# Swapping residues in an antibody against a cold shock domain protein

The target is a cold shock domain-containing protein from Actinomycetota: MERGVVESFDAEQGWGVITSKALPDGEAAWVHFSAIDGTGFRALTAGDRVEFKFRPANQDGYHYVVTRVRKL

The starting antibody Fv, with its heavy and light chains each numbered sequentially, is: VH: QVELVQSGAEVKKPGESLKISCKGSGYTFTDYNIGWVRQAPGKGLEWMGEIIPLFDITEYSPSFQGQVTISADKSISTAYLQWSSLKASDTAMYYCARLNRGVPALDYWGQGTLVTVSS VL: DIALTQPASVSGSPGQSITISCTGTSSDGRALGPVSWYQQHPGKAPKLMIYEDSNRPSGVSNRFSGSKSGNTASLTISGLQAEDEADYYCSSIDDNTDDVVFGGGTKLTVL

Co-folded model of the target and the binder:
Amino acid sequence: MERGVVESFDAEQGWGVITSKALPDGEAAWVHFSAIDGTGFRALTAGDRVEFKFRPANQDGYHYVVTRVRKL
Amino acid sequence: QVELVQSGAEVKKPGESLKISCKGSGYTFTDYNIGWVRQAPGKGLEWMGEIIPLFDITEYSPSFQGQVTISADKSISTAYLQWSSLKASDTAMYYCARLNRGVPALDYWGQGTLVTVSS
Amino acid sequence: DIALTQPASVSGSPGQSITISCTGTSSDGRALGPVSWYQQHPGKAPKLMIYEDSNRPSGVSNRFSGSKSGNTASLTISGLQAEDEADYYCSSIDDNTDDVVFGGGTKLTVL
Repeated sequence: MERGVVESFDAEQGWGVITSKALPDGEAAWVHFSAIDGTGFRALTAGDRVEFKFRPANQDGYHYVVTRVRKL
Repeated sequence: QVELVQSGAEVKKPGESLKISCKGSGYTFTDYNIGWVRQAPGKGLEWMGEIIPLFDITEYSPSFQGQVTISADKSISTAYLQWSSLKASDTAMYYCARLNRGVPALDYWGQGTLVTVSS
Repeated sequence: DIALTQPASVSGSPGQSITISCTGTSSDGRALGPVSWYQQHPGKAPKLMIYEDSNRPSGVSNRFSGSKSGNTASLTISGLQAEDEADYYCSSIDDNTDDVVFGGGTKLTVL
């Protein structure tokens, strides 16, 4: 798993964005609430520190999608 | 009411192909992952892998990587498990289950599909 | 990688309490994550009984309780009844592989 920070998350739409040094410069990973692992809400909050896995994919102008994410 | 309905039992010969299905209803299909679980006769539960239907991304258990194909058609809320060439050792009950990663747990299970491969 | 170890069988008399153990071991010393428990009657699909160590889904009797201490999870069934006779599996997520891992299963017999 790589480390990242939640840049944004729309709890009503159920998606957001994670930034990380594990991604190329200028890239971020698109995250859907269905990828959230662990206890509590299936939602994230901007500024949350996370561990995550990602794959190359195109979603809403992002070139990476999150396949699993866990709050730290 | 959440429901997973699997295709019917199959009797096959070694070397034949097979694709079995799992249709979800009563929930938003792309909000959860679908996993596949094998149970050989008289044996325990074995994790095969899962699909993330939103992106059509699959994750396989190492024991099943290259042995099966997991896929989905989200337009009809259906996941699939398929073999290109069945072996007698593939004889088992196969379950699909909804994986709720937030819990985590396999919170709803299909009724199972019995696959019999006569050697 | 994690492995979950359960006793092969347990037994109890109607009205008694029994406990089924599930011990996690890992090659890298990682702590056992959240544990779920499944009940499987012969010829039927498994049913989720406990999630996140101790929570019951809606519709599951409060005779079923779960706990975890260290790397050992426990399922306790109180007021044992004939219909509790089934196979029970614990499960957790391997944080390295993201795989679901099952214990070997425990056959509960009600005498």

Every structure and binding outcome here is a computational prediction, and none comes from an experimental measurement.

Round 1. True or false: with A to E at light position 31, the antibody is predicted to bind less well than the starting design, our first reference. Result: False; it is predicted to bind about as well, and the reference stays. Neither alanine nor glutamate keeps a steady hold on the target from this spot in CDR-L1, so the added charge appears to have no partner.

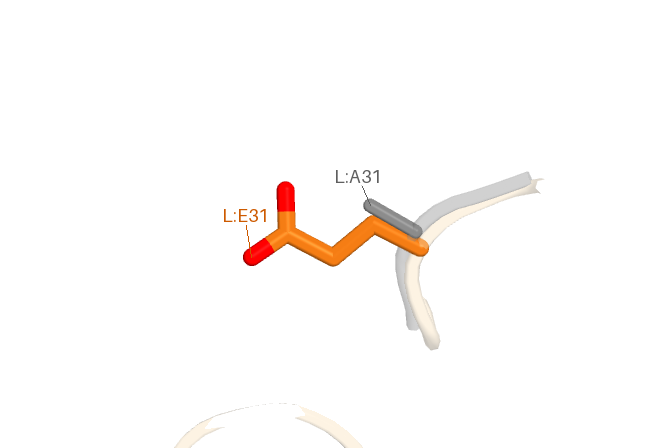
A to E at light position 31, with no target residue near enough to draw; close-ups show the old side chain in gray, the new one in orange and target residues in blue. These views use one predicted model apiece and draw its polar contacts as dashes; some don't hold up in repeat predictions, and the text doesn't count them.

Round 2. Is E to Q at heavy position 59 a gain, a loss or neutral for predicted binding? Result: Neutral, so the swap is not kept. In CDR-H2, heavy E59 forms a salt bridge with R55 on a target strand, while the uncharged glutamine only grazes that arginine. This suggests the salt bridge contributes little overall.

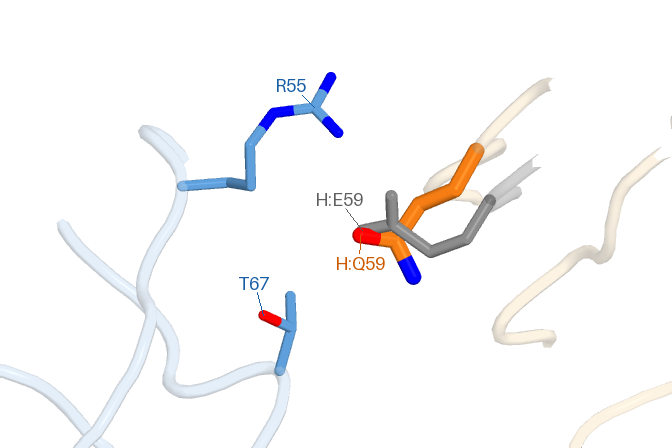
E to Q at heavy position 59, with target R55 and T67.

Round 3. Would a variant with D to V at heavy position 31 and E to S at light position 52 outcompete the reference? Result: No, it is predicted to lose, and both swaps are dropped. In the reference, heavy D31 in CDR-H1 rests against target F33, and light E52 in CDR-L2 against target T39. The variant cannot be placed reliably on the target, so its contacts are unknown, and neither swap can be blamed alone.

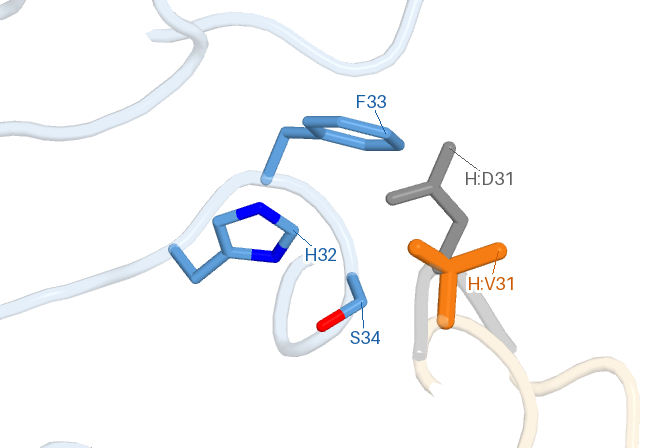
D to V at heavy position 31, with target H32, F33 and S34.

Round 4. True or false: with D to N at heavy position 31 and N to D at heavy position 100, predicted binding falls below the reference. Result: False; predicted binding improves, and this variant becomes the reference. Heavy N31 lies against target F33 just as the aspartate does. In CDR-H3, heavy position 100 trades a hydrogen bond to target R42 for a salt bridge. Removing a charge beside an aromatic ring and adding one beside an arginine both make chemical sense, but the two swaps arrive together and their effects cannot be separated.

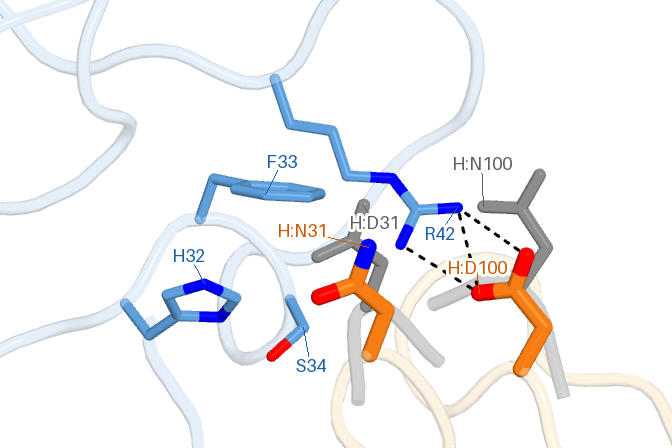
D to N at heavy position 31 and N to D at heavy position 100, with target H32, F33, S34 and R42.

Round 5. Does D to S at light position 98 count as a gain, a loss or neutral? Result: A large predicted loss, so the aspartate stays. Light D98 in CDR-L3 presses against target K53 and forms salt bridges with both K53 and R68. Serine is short and uncharged, and it only brushes them. These basic strand residues seem to need an acidic partner within reach.

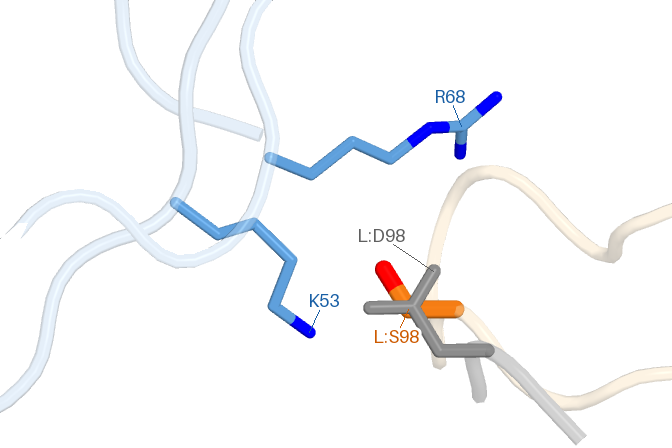
D to S at light position 98, with target K53 and R68.

Round 6. Would G to K at heavy position 102, together with D to Q at light position 98, beat the reference to the target? Result: No, it is predicted to lose by a wide margin, and the reference stands. Heavy G102 in CDR-H3 makes a backbone-to-backbone hydrogen bond with target G38, and light D98 pairs with target K53 and R68. The variant yields no dependable bound structure. Lysine may crowd the target loop, and glutamine cannot form salt bridges, so either swap or both could be responsible.

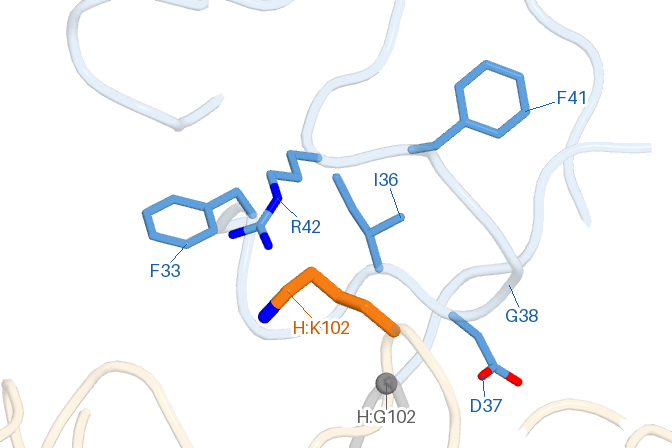
G to K at heavy position 102, with target F33, I36, D37, G38, F41 and R42.

Round 7. True or false: with L to G at heavy position 54, the antibody no longer matches the reference in predicted binding. Result: True, it is expected to bind less well, and the leucine stays. Heavy L54 in CDR-H2 sits against target H32, whereas glycine makes no lasting contact. Heavy N31 also loses its contact with target F33, so the leucine may help seat the antibody across this whole patch.

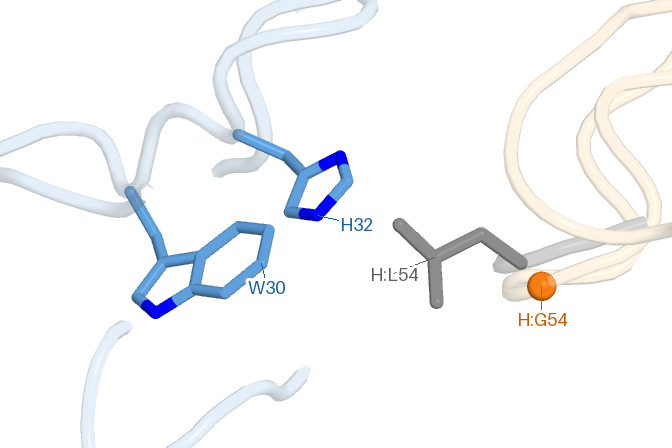
L to G at heavy position 54, with target W30 and H32.

Round 8. Gain, loss or neutral: which label fits P to T at heavy position 104? Result: A predicted gain, giving a new reference. The proline in CDR-H3 has no steady target contact, and threonine only skims target G38, but the neighbors rearrange. Heavy R101 gains a salt bridge with target D37, a backbone hydrogen bond with G38 and packing against R68. Meanwhile, heavy G102 gives up its bond to target G38, and heavy V103 its contact with target T39. Proline restricts the backbone, so replacing it plausibly lets the loop settle into a better fit.

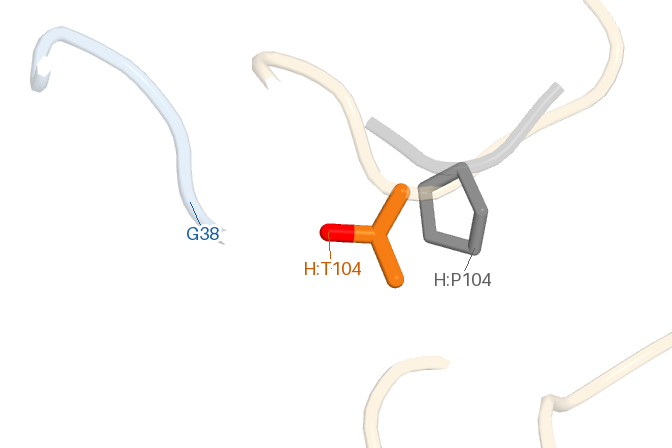
P to T at heavy position 104, with target G38.

Round 9. Would the variant with I to L at light position 93 outcompete the reference? Result: No, its modelled binding is weaker, and the isoleucine stays. Both side chains make only glancing contact with target R68 from CDR-L3, so the contacts do not explain the difference.

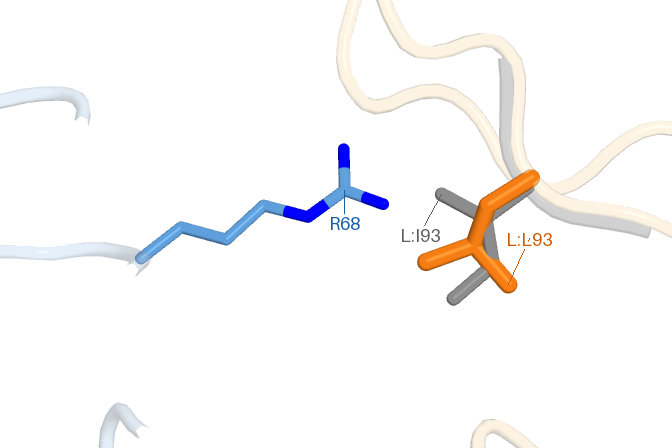
I to L at light position 93, with target R68.

Round 10. True or false: I to E at heavy position 57 weakens predicted binding relative to the reference. Result: True, and the predicted drop is large, so the swap is discarded. Heavy I57 in CDR-H2 lies against target R55. Glutamate might seem a natural partner for arginine, yet the variant has no reliable docked arrangement. The position may need nonpolar packing, and another acid near heavy E59 may also be unfavorable.

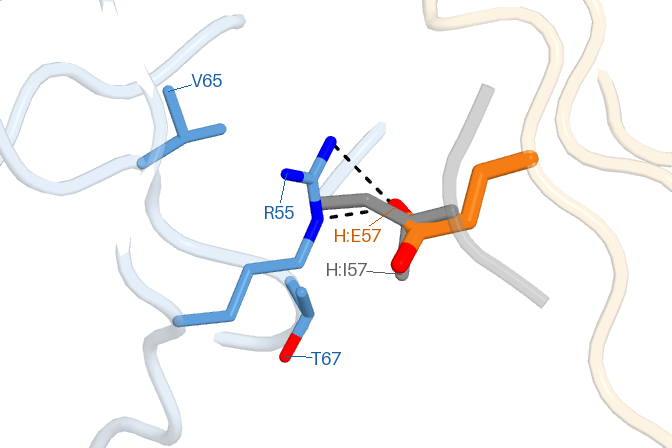
I to E at heavy position 57, with target R55, V65 and T67.

Round 11. Is R to Y at heavy position 101 a gain, a loss or neutral? Result: Neutral in the prediction, and the reference keeps its arginine. Tyrosine preserves the packing against target A35 and R68 and the backbone hydrogen bond with G38. It loses the salt bridge with target D37, but also removes a positive charge from beside target R68. Those effects may roughly cancel.

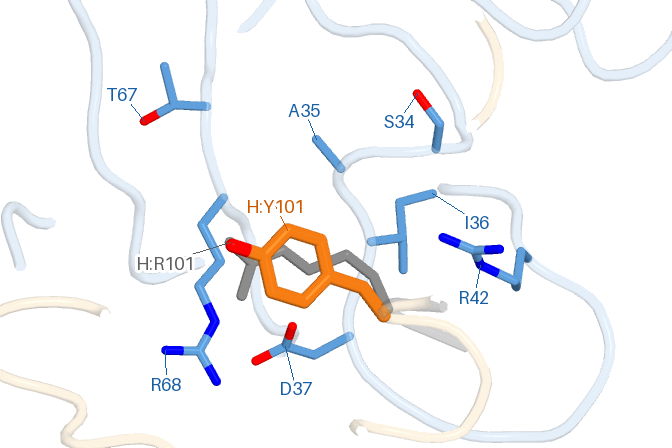
R to Y at heavy position 101, with target residues including A35, D37 and R68.

Round 12. Would I to Y at heavy position 52 win the target from the reference? Result: No, it is predicted to bind far less well, and the isoleucine stays. Both residues contact target T67 from CDR-H2. Tyrosine adds a hydrogen bond to target S34, and heavy I57 now reaches T67 too, but light D95 loses its backbone hydrogen bond to target K53. The bulky ring may shift the overall fit, although the contacts alone hardly account for so large a drop.

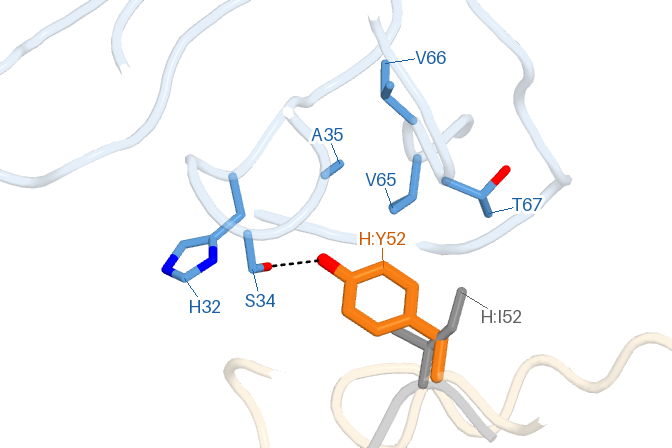
I to Y at heavy position 52, with target residues including H32, S34 and T67.

Round 13. True or false: with N to Q at heavy position 31 and G to S at heavy position 102, the antibody is expected to trail the reference. Result: True, predicted binding is weaker, and neither swap is kept. Heavy Q31 still meets target F33. Heavy S102 retains the backbone hydrogen bond that the reference glycine now makes with target T39. These unchanged contacts give no reason for the loss and single out neither swap.

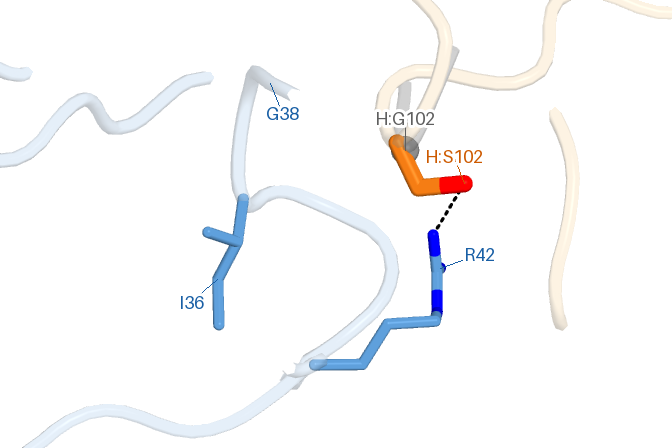
G to S at heavy position 102, with target I36, G38 and R42.

Round 14. How should G to W at heavy position 102 be labelled: gain, loss or neutral? Result: A large predicted loss, leaving the reference as it is. Glycine bonds to the backbone of target T39, while the tryptophan variant gives no trustworthy complex. Such a close approach between backbones probably leaves little room for a large, rigid ring.

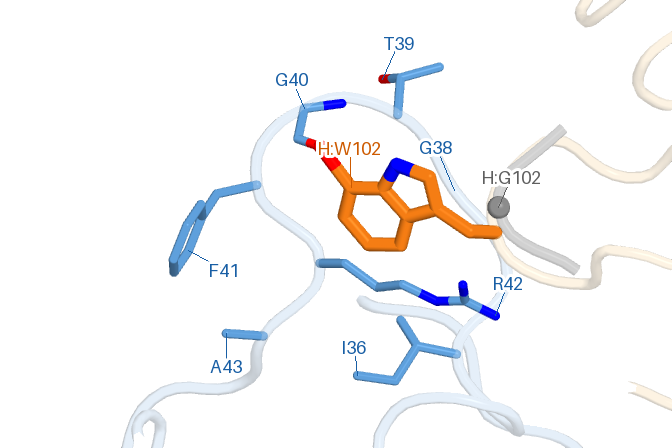
G to W at heavy position 102, with target residues including G38, T39, G40 and R42.

Round 15. Would G to M at heavy position 102 outcompete the reference? Result: No, it is predicted to lose, so the glycine stays. Methionine keeps the backbone bond with target T39, adds a further hydrogen bond to it and leans on target R42. The extra contacts do not pay off, perhaps because glycine allows a loop shape that a side chain strains. That would also fit the lysine, serine and tryptophan variants.

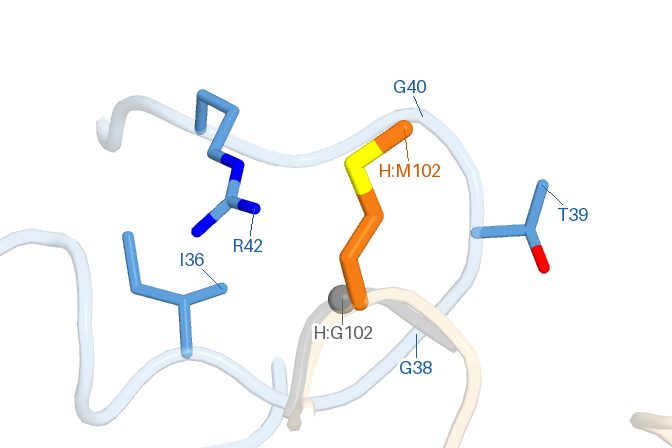
G to M at heavy position 102, with target I36, G38, T39, G40 and R42.

Round 16. True or false: with E to I at heavy position 59, the antibody is predicted to bind less well than the reference. Result: False; it is predicted to bind better and becomes the reference. The salt bridge with target R55 gives way to faint contact with R55 and T67. Since glutamine is neutral in round 2, albeit on an earlier reference, removing the charge is probably not enough. Isoleucine's nonpolar, branched shape may suit this site, though such slight contacts leave the reason uncertain.

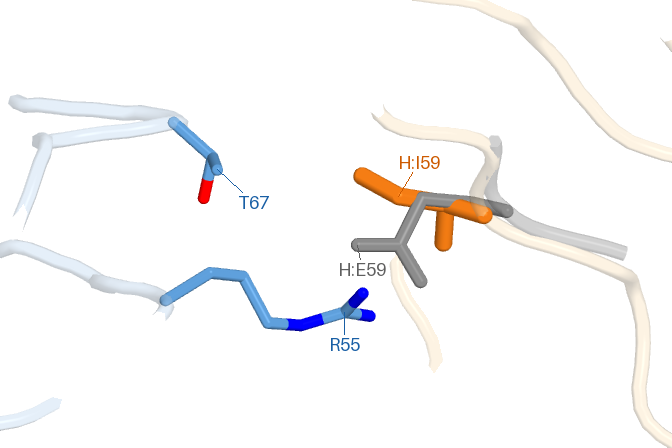
E to I at heavy position 59, with target R55 and T67.

The best design carries four heavy-chain swaps: D to N at position 31, E to I at position 59, N to D at position 100 and P to T at position 104. It is predicted to bind far better than the start, with a confidently modelled interface.

Its sequence is: VH: QVELVQSGAEVKKPGESLKISCKGSGYTFTNYNIGWVRQAPGKGLEWMGEIIPLFDITIYSPSFQGQVTISADKSISTAYLQWSSLKASDTAMYYCARLDRGVTALDYWGQGTLVTVSS VL: DIALTQPASVSGSPGQSITISCTGTSSDGRALGPVSWYQQHPGKAPKLMIYEDSNRPSGVSNRFSGSKSGNTASLTISGLQAEDEADYYCSSIDDNTDDVVFGGGTKLTVL

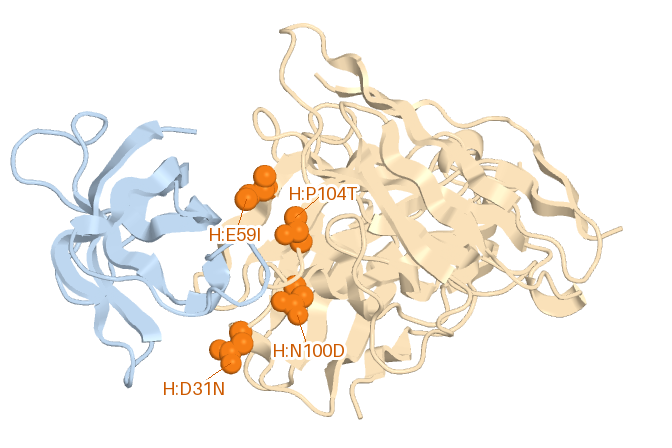
The whole final complex, with the target in pale blue, the antibody in pale orange and the side chains that differ from the start as orange spheres.

What does this target want from a binder? The predictions favor acidic side chains facing its basic patch of K53, R68 and R70. Light D95 and D98 supply them, and replacing D98 with serine is very costly. Light I93 lies against target R68 and is preferred over leucine.

Across the target's aromatic residues and neighboring strands, the predictions favor mostly nonpolar packing: heavy I52 on target T67, heavy L54 on H32, heavy F55 on W30, Q59 and V65, and heavy I57 on R55. Heavy I59 sits alongside, and the polar heavy N31 covers target F33. The swaps to avoid here are tyrosine at heavy 52, glycine at heavy 54 and glutamate at heavy 57.

Along the target loop from D37 to R42, the predictions favor a close backbone fit, with heavy R101 and G102 bonding to target G38 and T39, and light E52 also holding T39. Heavy 101 tolerates arginine or tyrosine, heavy 102 does best as glycine, and heavy 104 prefers threonine to proline. Heavy D100 is a less certain contributor, since it arrives with another swap and its salt bridge to target R42 is not among the final modelled contacts.